# Side-chain swaps in a minibinder against a Vibrio heme-binding protein

The target is the heme/hemin ABC transporter substrate-binding protein from Vibrio, possibly one domain of it.

Target sequence: ARKAQAESLKQDVQAQVQALNANQPNQAKKKKVLFLLIHEGRPANVAGSQTTPDAIIQLAGGQNPAATQLSSYKPLSTEAMVEMQPDVILVSGRSYETLGGADAILKAMPLLAATPAGKNKDIITIDGHALVGGLGLKSLAEAKRLNALLYP

Starting binder sequence: SDEEIMAILKYVKKNAKSPEELERNMIKALKDFLKENPGLSRLEKIVYKIIFMQSVDAYYIQQ

In silico complex, binder last:
Amino acid sequence: ARKAQAESLKQDVQAQVQALNANQPNQAKKKKVLFLLIHEGRPANVAGSQTTPDAIIQLAGGQNPAATQLSSYKPLSTEAMVEMQPDVILVSGRSYETLGGADAILKAMPLLAATPAGKNKDIITIDGHALVGGLGLKSLAEAKRLNALLYP
Amino acid sequence: SDEEIMAILKYVKKNAKSPEELERNMIKALKDFLKENPGLSRLEKIVYKIIFMQSVDAYYIQQ
Repeated sequence: ARKAQAESLKQDVQAQVQALNANQPNQAKKKKVLFLLIHEGRPANVAGSQTTPDAIIQLAGGQNPAATQLSSYKPLSTEAMVEMQPDVILVSGRSYETLGGADAILKAMPLLAATPAGKNKDIITIDGHALVGGLGLKSLAEAKRLNALLYP
Repeated sequence: SDEEIMAILKYVKKNAKSPEELERNMIKALKDFLKENPGLSRLEKIVYKIIFMQSVDAYYIQQ
């Protein structure tokens, strides 16, 4: 009984991971995804390795170009973002609404039009609760949603 | 176990005096957990990374 209760988190993790594992493309086919914290009047921060957005990107079958160079949240110039050539840009839902949506974000950072994400307006929201709460369960739900968006 | 993981998270969170200390201590706790659970798949390890590290994200996202 105790062992069965102690295994409930592991069982939930295993079950949700199994569904995600079935839709993981090989490395060469993984879409490049950046998560940005965008603040008015300050350089944007990117989520590097050891962050929840990086983990969500990996679970979704994407690759995070920032994770090879940076850990944690770091300032990143728009020029460096362009060099990374993201297919998708992720922002929090609150930031998306506050900034005025994808068109406003691109007007504020027009160099992003030189990336596939900017060209196709693939600027997608992530629920803030998936980033900071819920023992990872909301993070898994967002990873499943992102996986479906990346590989329809 | 769930109870062991929650106890570790609570202890590390309670005893950290800064975001840098919290991050360092959570990384160590995660490393110890993964060492004790070597049969986890790559994606499972990523989920546990979220579980251990998510309180650190809060310091950066809420700025």

All structures and outcomes here are computed predictions of the binding interface, not measurements.

## 1. Y to M at position 60

With the starting binder as the parent sequence, what does swapping Y to M at position 60 do?

Predicted binding is greatly reduced. Y60, on the binder's third helix, rests against target Y73, whereas the methionine variant cannot be placed reliably. Contact between the two aromatic rings may help seat the helix.

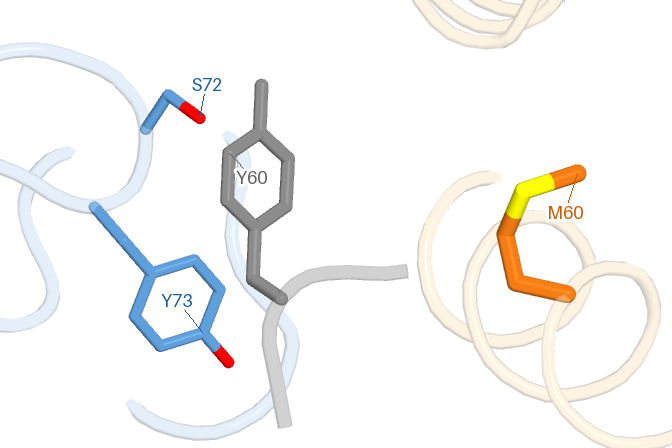
Y (gray) to M (orange) at position 60, overlaid on the parent's pose, with target S72 and Y73 in blue. Throughout, dashed lines are the polar contacts of just the one model drawn; only those that persist from model to model count as bonds in the text.

## 2. I to E at position 51

How does the binder fare with I to E at position 51, on the same helix?

The calculation disfavors it. Isoleucine touches target L9, and glutamate trades this for a hydrogen bond to the backbone of target G136. Other contacts shift too, with binder M6 leaving target L135. The new bond probably cannot repay the cost of placing a charge among nonpolar groups.

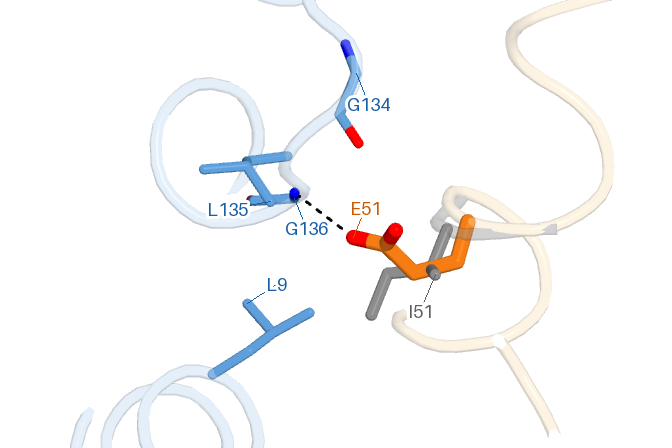
I to E at position 51, with target L9, L135 and G136.

## 3. L to Q at position 43

What follows from L to Q at position 43, early in helix 3?

Predicted binding is much weaker. Leucine nestles among target V17, L20, N21, Q24 and L59, and with glutamine no dependable binding arrangement emerges. A polar amide seems ill suited to this largely hydrophobic patch.

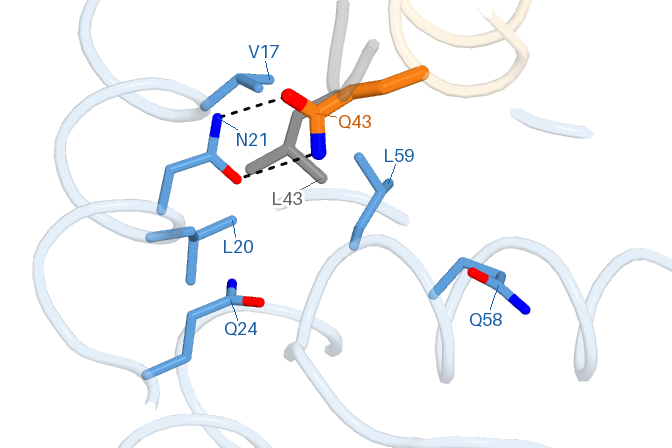
L to Q at position 43, with target V17, L20, N21, Q24 and L59.

## 4. Q to L at position 54

What is the effect of Q to L at position 54, midway along helix 3?

The swap is strongly disfavored by the calculation. Glutamine hydrogen-bonds to target S139 and to the backbone of target A130, L131 and G133. Leucine's side chain can form none of these bonds, which may be why the variant's placement is uncertain.

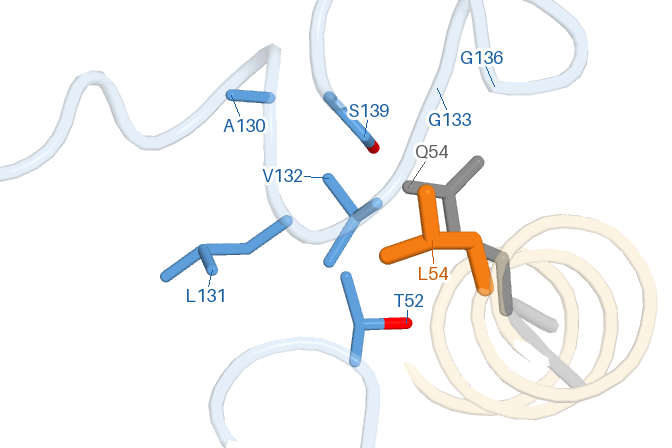
Q to L at position 54, overlaid on the parent's pose, with target A130 through G133 and S139.

## 5. L to V at position 43

How does L to V at position 43 compare with the parent sequence?

Predicted binding is reduced. Valine keeps the contact with target V17 but loses L20, N21, Q24 and L59. Although hydrophobic, it appears too short to span the patch.

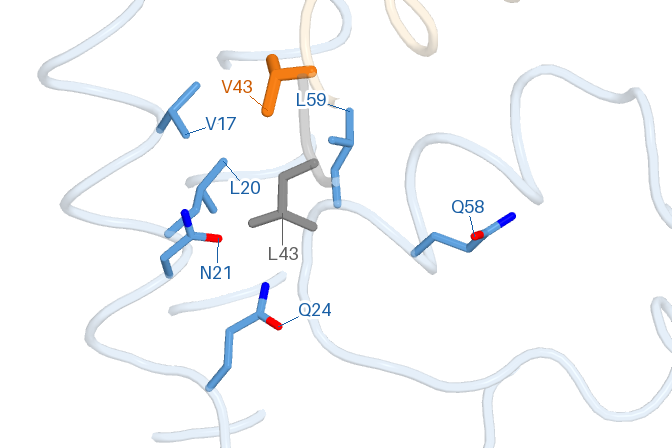
L to V at position 43, with target V17, L20, N21, Q24 and L59.

## 6. Q to M at position 54

What happens with Q to M at position 54?

Predicted binding becomes far weaker, and the model finds no convincing fit. Methionine has roughly glutamine's reach but lacks the amide that bonds to the target's backbone and S139, so similar size is apparently not enough.

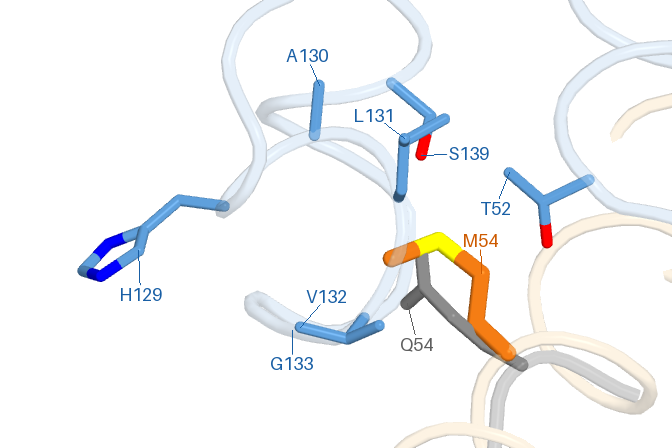
Q to M at position 54, overlaid on the parent's pose, with target H129 through G133 and S139.

## 7. Q to P at position 54

How does the calculation treat Q to P at position 54?

It disfavors the swap. Proline makes no consistent target contact in place of glutamine's hydrogen bonds, and binder I61 loses target Y73. The missing amide is a plausible cause shared with leucine and methionine, though the contacts do not explain why proline, usually disruptive in helices, costs less.

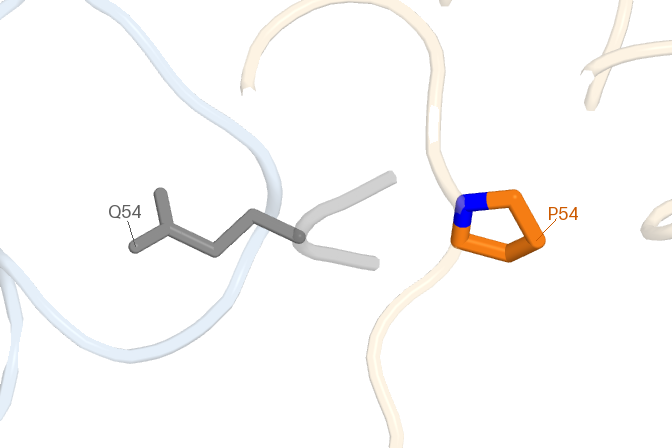
Q to P at position 54, with the parent binder overlaid on the variant's pose.

## 8. L to I at position 43

What comes of swapping L to I at position 43?

Predicted binding is weaker, and the variant has no reliable position on the target. Isoleucine matches leucine in size but, like valine, branches next to the backbone. The patch around target V17, L20 and L59 seems to select for shape as well as hydrophobicity.

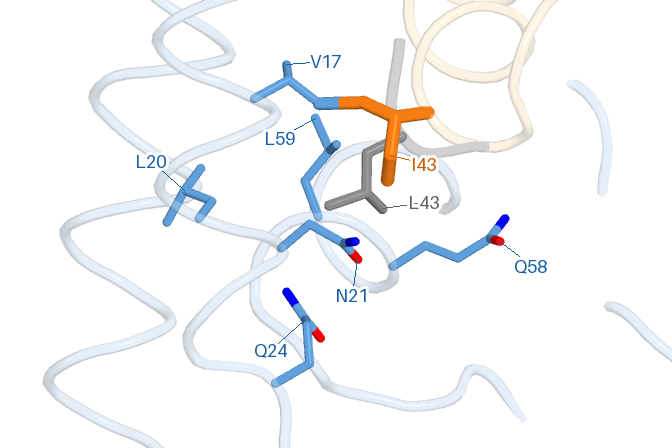
L to I at position 43, with target V17, L20, N21, Q24 and L59.

## 9. I to F at position 61

Near the end of helix 3, what does I to F at position 61 do?

It reduces predicted binding. Isoleucine fits against target Y73, L131 and V132, while the phenylalanine variant cannot be docked with confidence. The larger, rigid ring may crowd this site.

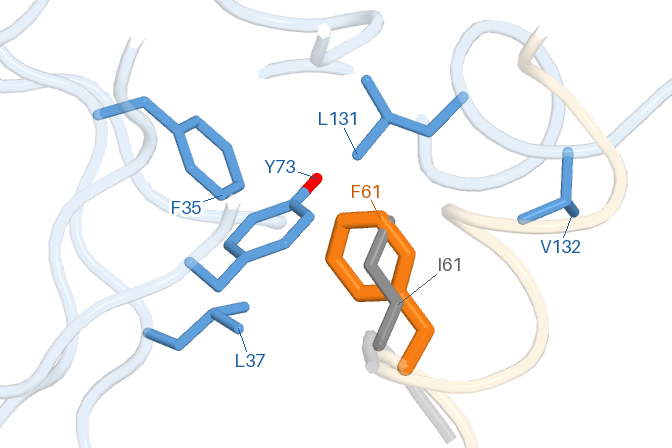
I to F at position 61, with target F35, L37, Y73, L131 and V132.

## 10. I to L at position 46

The parent sequence is still the starting binder, so how does I to L at position 46 compare with it?

Predicted binding is greatly improved, and this variant becomes the parent sequence. Both side chains reach from helix 3 to target A55, Q58 and L59. Elsewhere, binder I27 gains contact with target Q50, and binder Q54 loses its bond to the backbone of target L131. These changes do not readily explain so large a gain. Leucine may fit the same surface more comfortably, and it generally suits helices better.

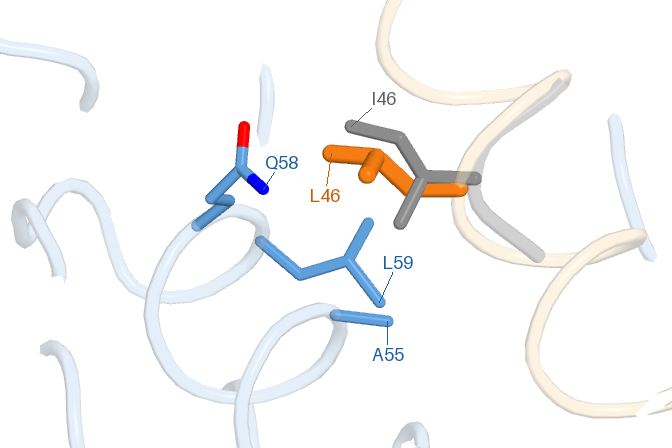
I to L at position 46, with target A55, Q58 and L59.

## 11. L to Q at position 43

With L46 now in the binder, what does L to Q at position 43 do?

Predicted binding is sharply reduced. Leucine's fit against target V17, L20 and L59 again gives way to an uncertain placement. The nearby L46 evidently does not make up for a polar residue here.

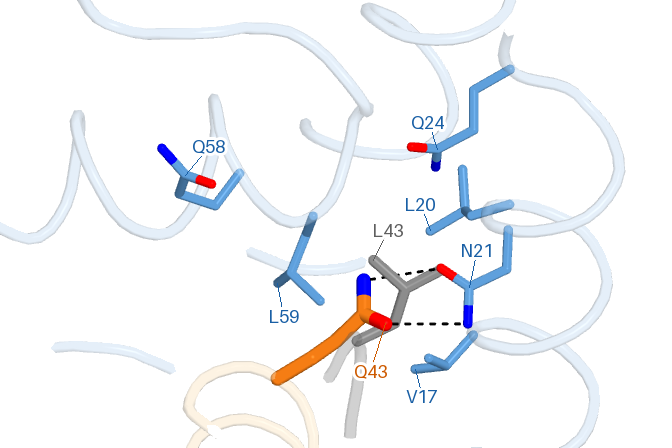
L to Q at position 43, with target V17, L20, N21, Q58 and L59.

## 12. K to Q at position 49

What results from K to Q at position 49, also on helix 3?

Predicted binding is stronger, and Q49 joins L46 in the parent sequence. Lysine only grazes target Q50, D54 and A55. Glutamine settles against target Q50 and A55 and hydrogen-bonds to target D54 and the backbone of target T51. Its shorter side chain, able to both donate and accept hydrogen bonds, seems a better match for this polar stretch.

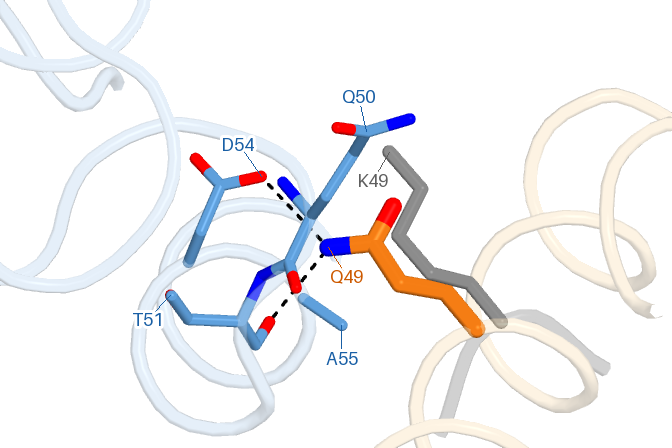
K to Q at position 49, with target Q50, T51, D54 and A55.

## 13. D to A at position 57

How does the binder respond to D to A at position 57?

The calculation strongly disfavors this variant and gives it no trustworthy placement. From helix 3, aspartate hydrogen-bonds to target Y73 and to both the side chain and backbone of target T52. Alanine's methyl group cannot do so, which suggests that these bonds act as an anchor.

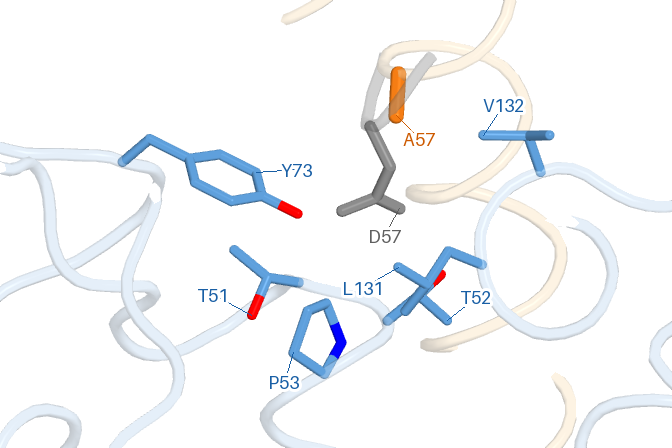
D to A at position 57, overlaid on the parent's pose, with target T51, T52 and Y73.

## 14. M to Q at position 53

One helical turn earlier, what does M to Q at position 53 change?

Predicted binding is much weaker, with no clear bound arrangement. Methionine only brushes target Q50 and T52, so the contacts do not explain the loss. Its nonpolar side chain might support the binder's fold or shelter neighboring hydrogen bonds.

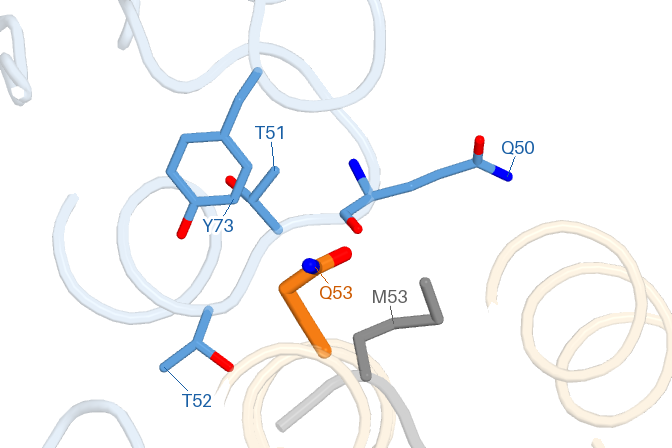
M to Q at position 53, overlaid on the parent's pose, with target Q50, T51, T52 and Y73.

## 15. L to F at position 30

On helix 2, what is the effect of L to F at position 30?

Predicted binding is essentially unchanged, and the swap is not kept. Neither residue touches the target consistently, which may explain the tolerance, although binder I51 loses contact with target L135.

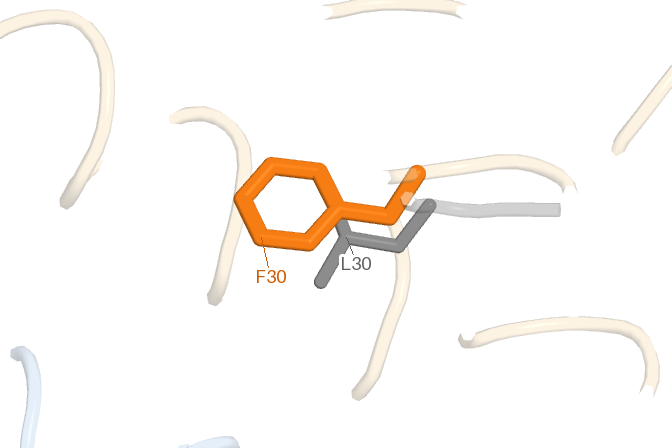
L to F at binder position 30.

## 16. S to T at position 41

What about S to T at position 41, in the loop before helix 3?

The calculation shows no real preference, so serine stays. Serine skims target V17, threonine has no lasting target contact, and binder I61 loses target Y73. This loop position appears to contribute little directly.

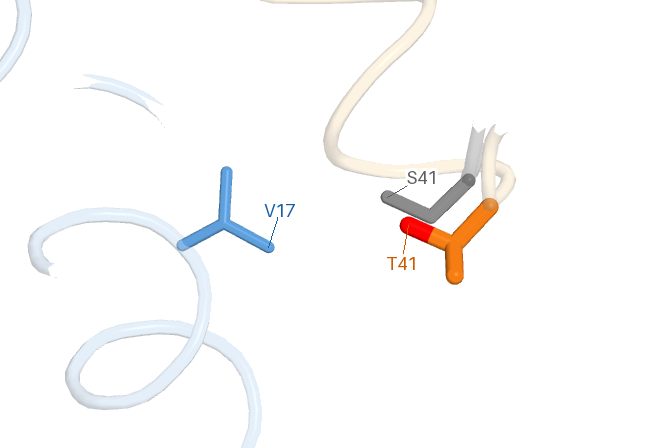
S to T at position 41, with target V17.

## 17. V to M at position 47

How does V to M at position 47, on helix 3, fare?

Predicted binding is reduced, so valine remains. In the parent sequence it touches target L59. Methionine also reaches target V13, but binder Q54 loses contact with target T52. The longer side chain may nudge the helix out of its preferred seat.

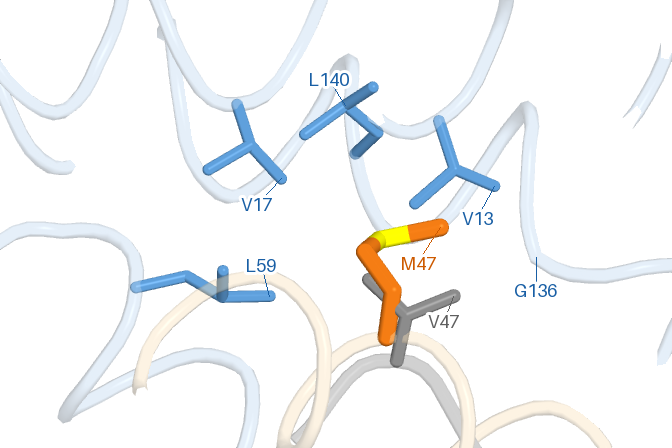
V to M at position 47, with target V13, V17, L59 and L140.

## What this target wants from a binder

The best design carries I to L at position 46 and K to Q at position 49. Its predicted binding is much stronger than the starting binder's, and its interface is modelled with confidence.

Final binder sequence: SDEEIMAILKYVKKNAKSPEELERNMIKALKDFLKENPGLSRLEKLVYQIIFMQSVDAYYIQQ

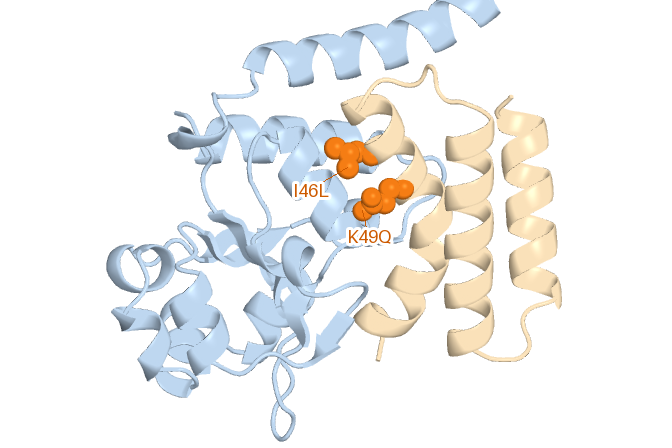
The final complex, with the target pale blue, the binder pale orange and the changed side chains, L46 and Q49, as orange spheres.

The predictions favor an interface carried by helix 3, with closely fitted hydrophobic residues at both ends. Leucine is preferred at binder position 43, against target V17, L20 and L59, and at 46, against target A55, Q58 and L59, with a compact valine at 47. At the other end, binder Y60 meets target Y73, and binder I61 meets target Y73, L131 and V132.

Between these ends, the predictions favor hydrogen bonding: an amide at binder position 49 for target T51 and D54, an amide at 54 for the target's backbone at A130, L131 and G133 and for S139, and a carboxylate at 57 for target T52 and Y73. Methionine is preferred over glutamine at 53 despite its slight contact.

The calculation disfavors removing the polar groups at 54 and 57, placing glutamine or a beta-branched residue at 43, putting glutamate at 51, replacing the ring at 60 with methionine, and the bulkier residues tried at 47 and 61.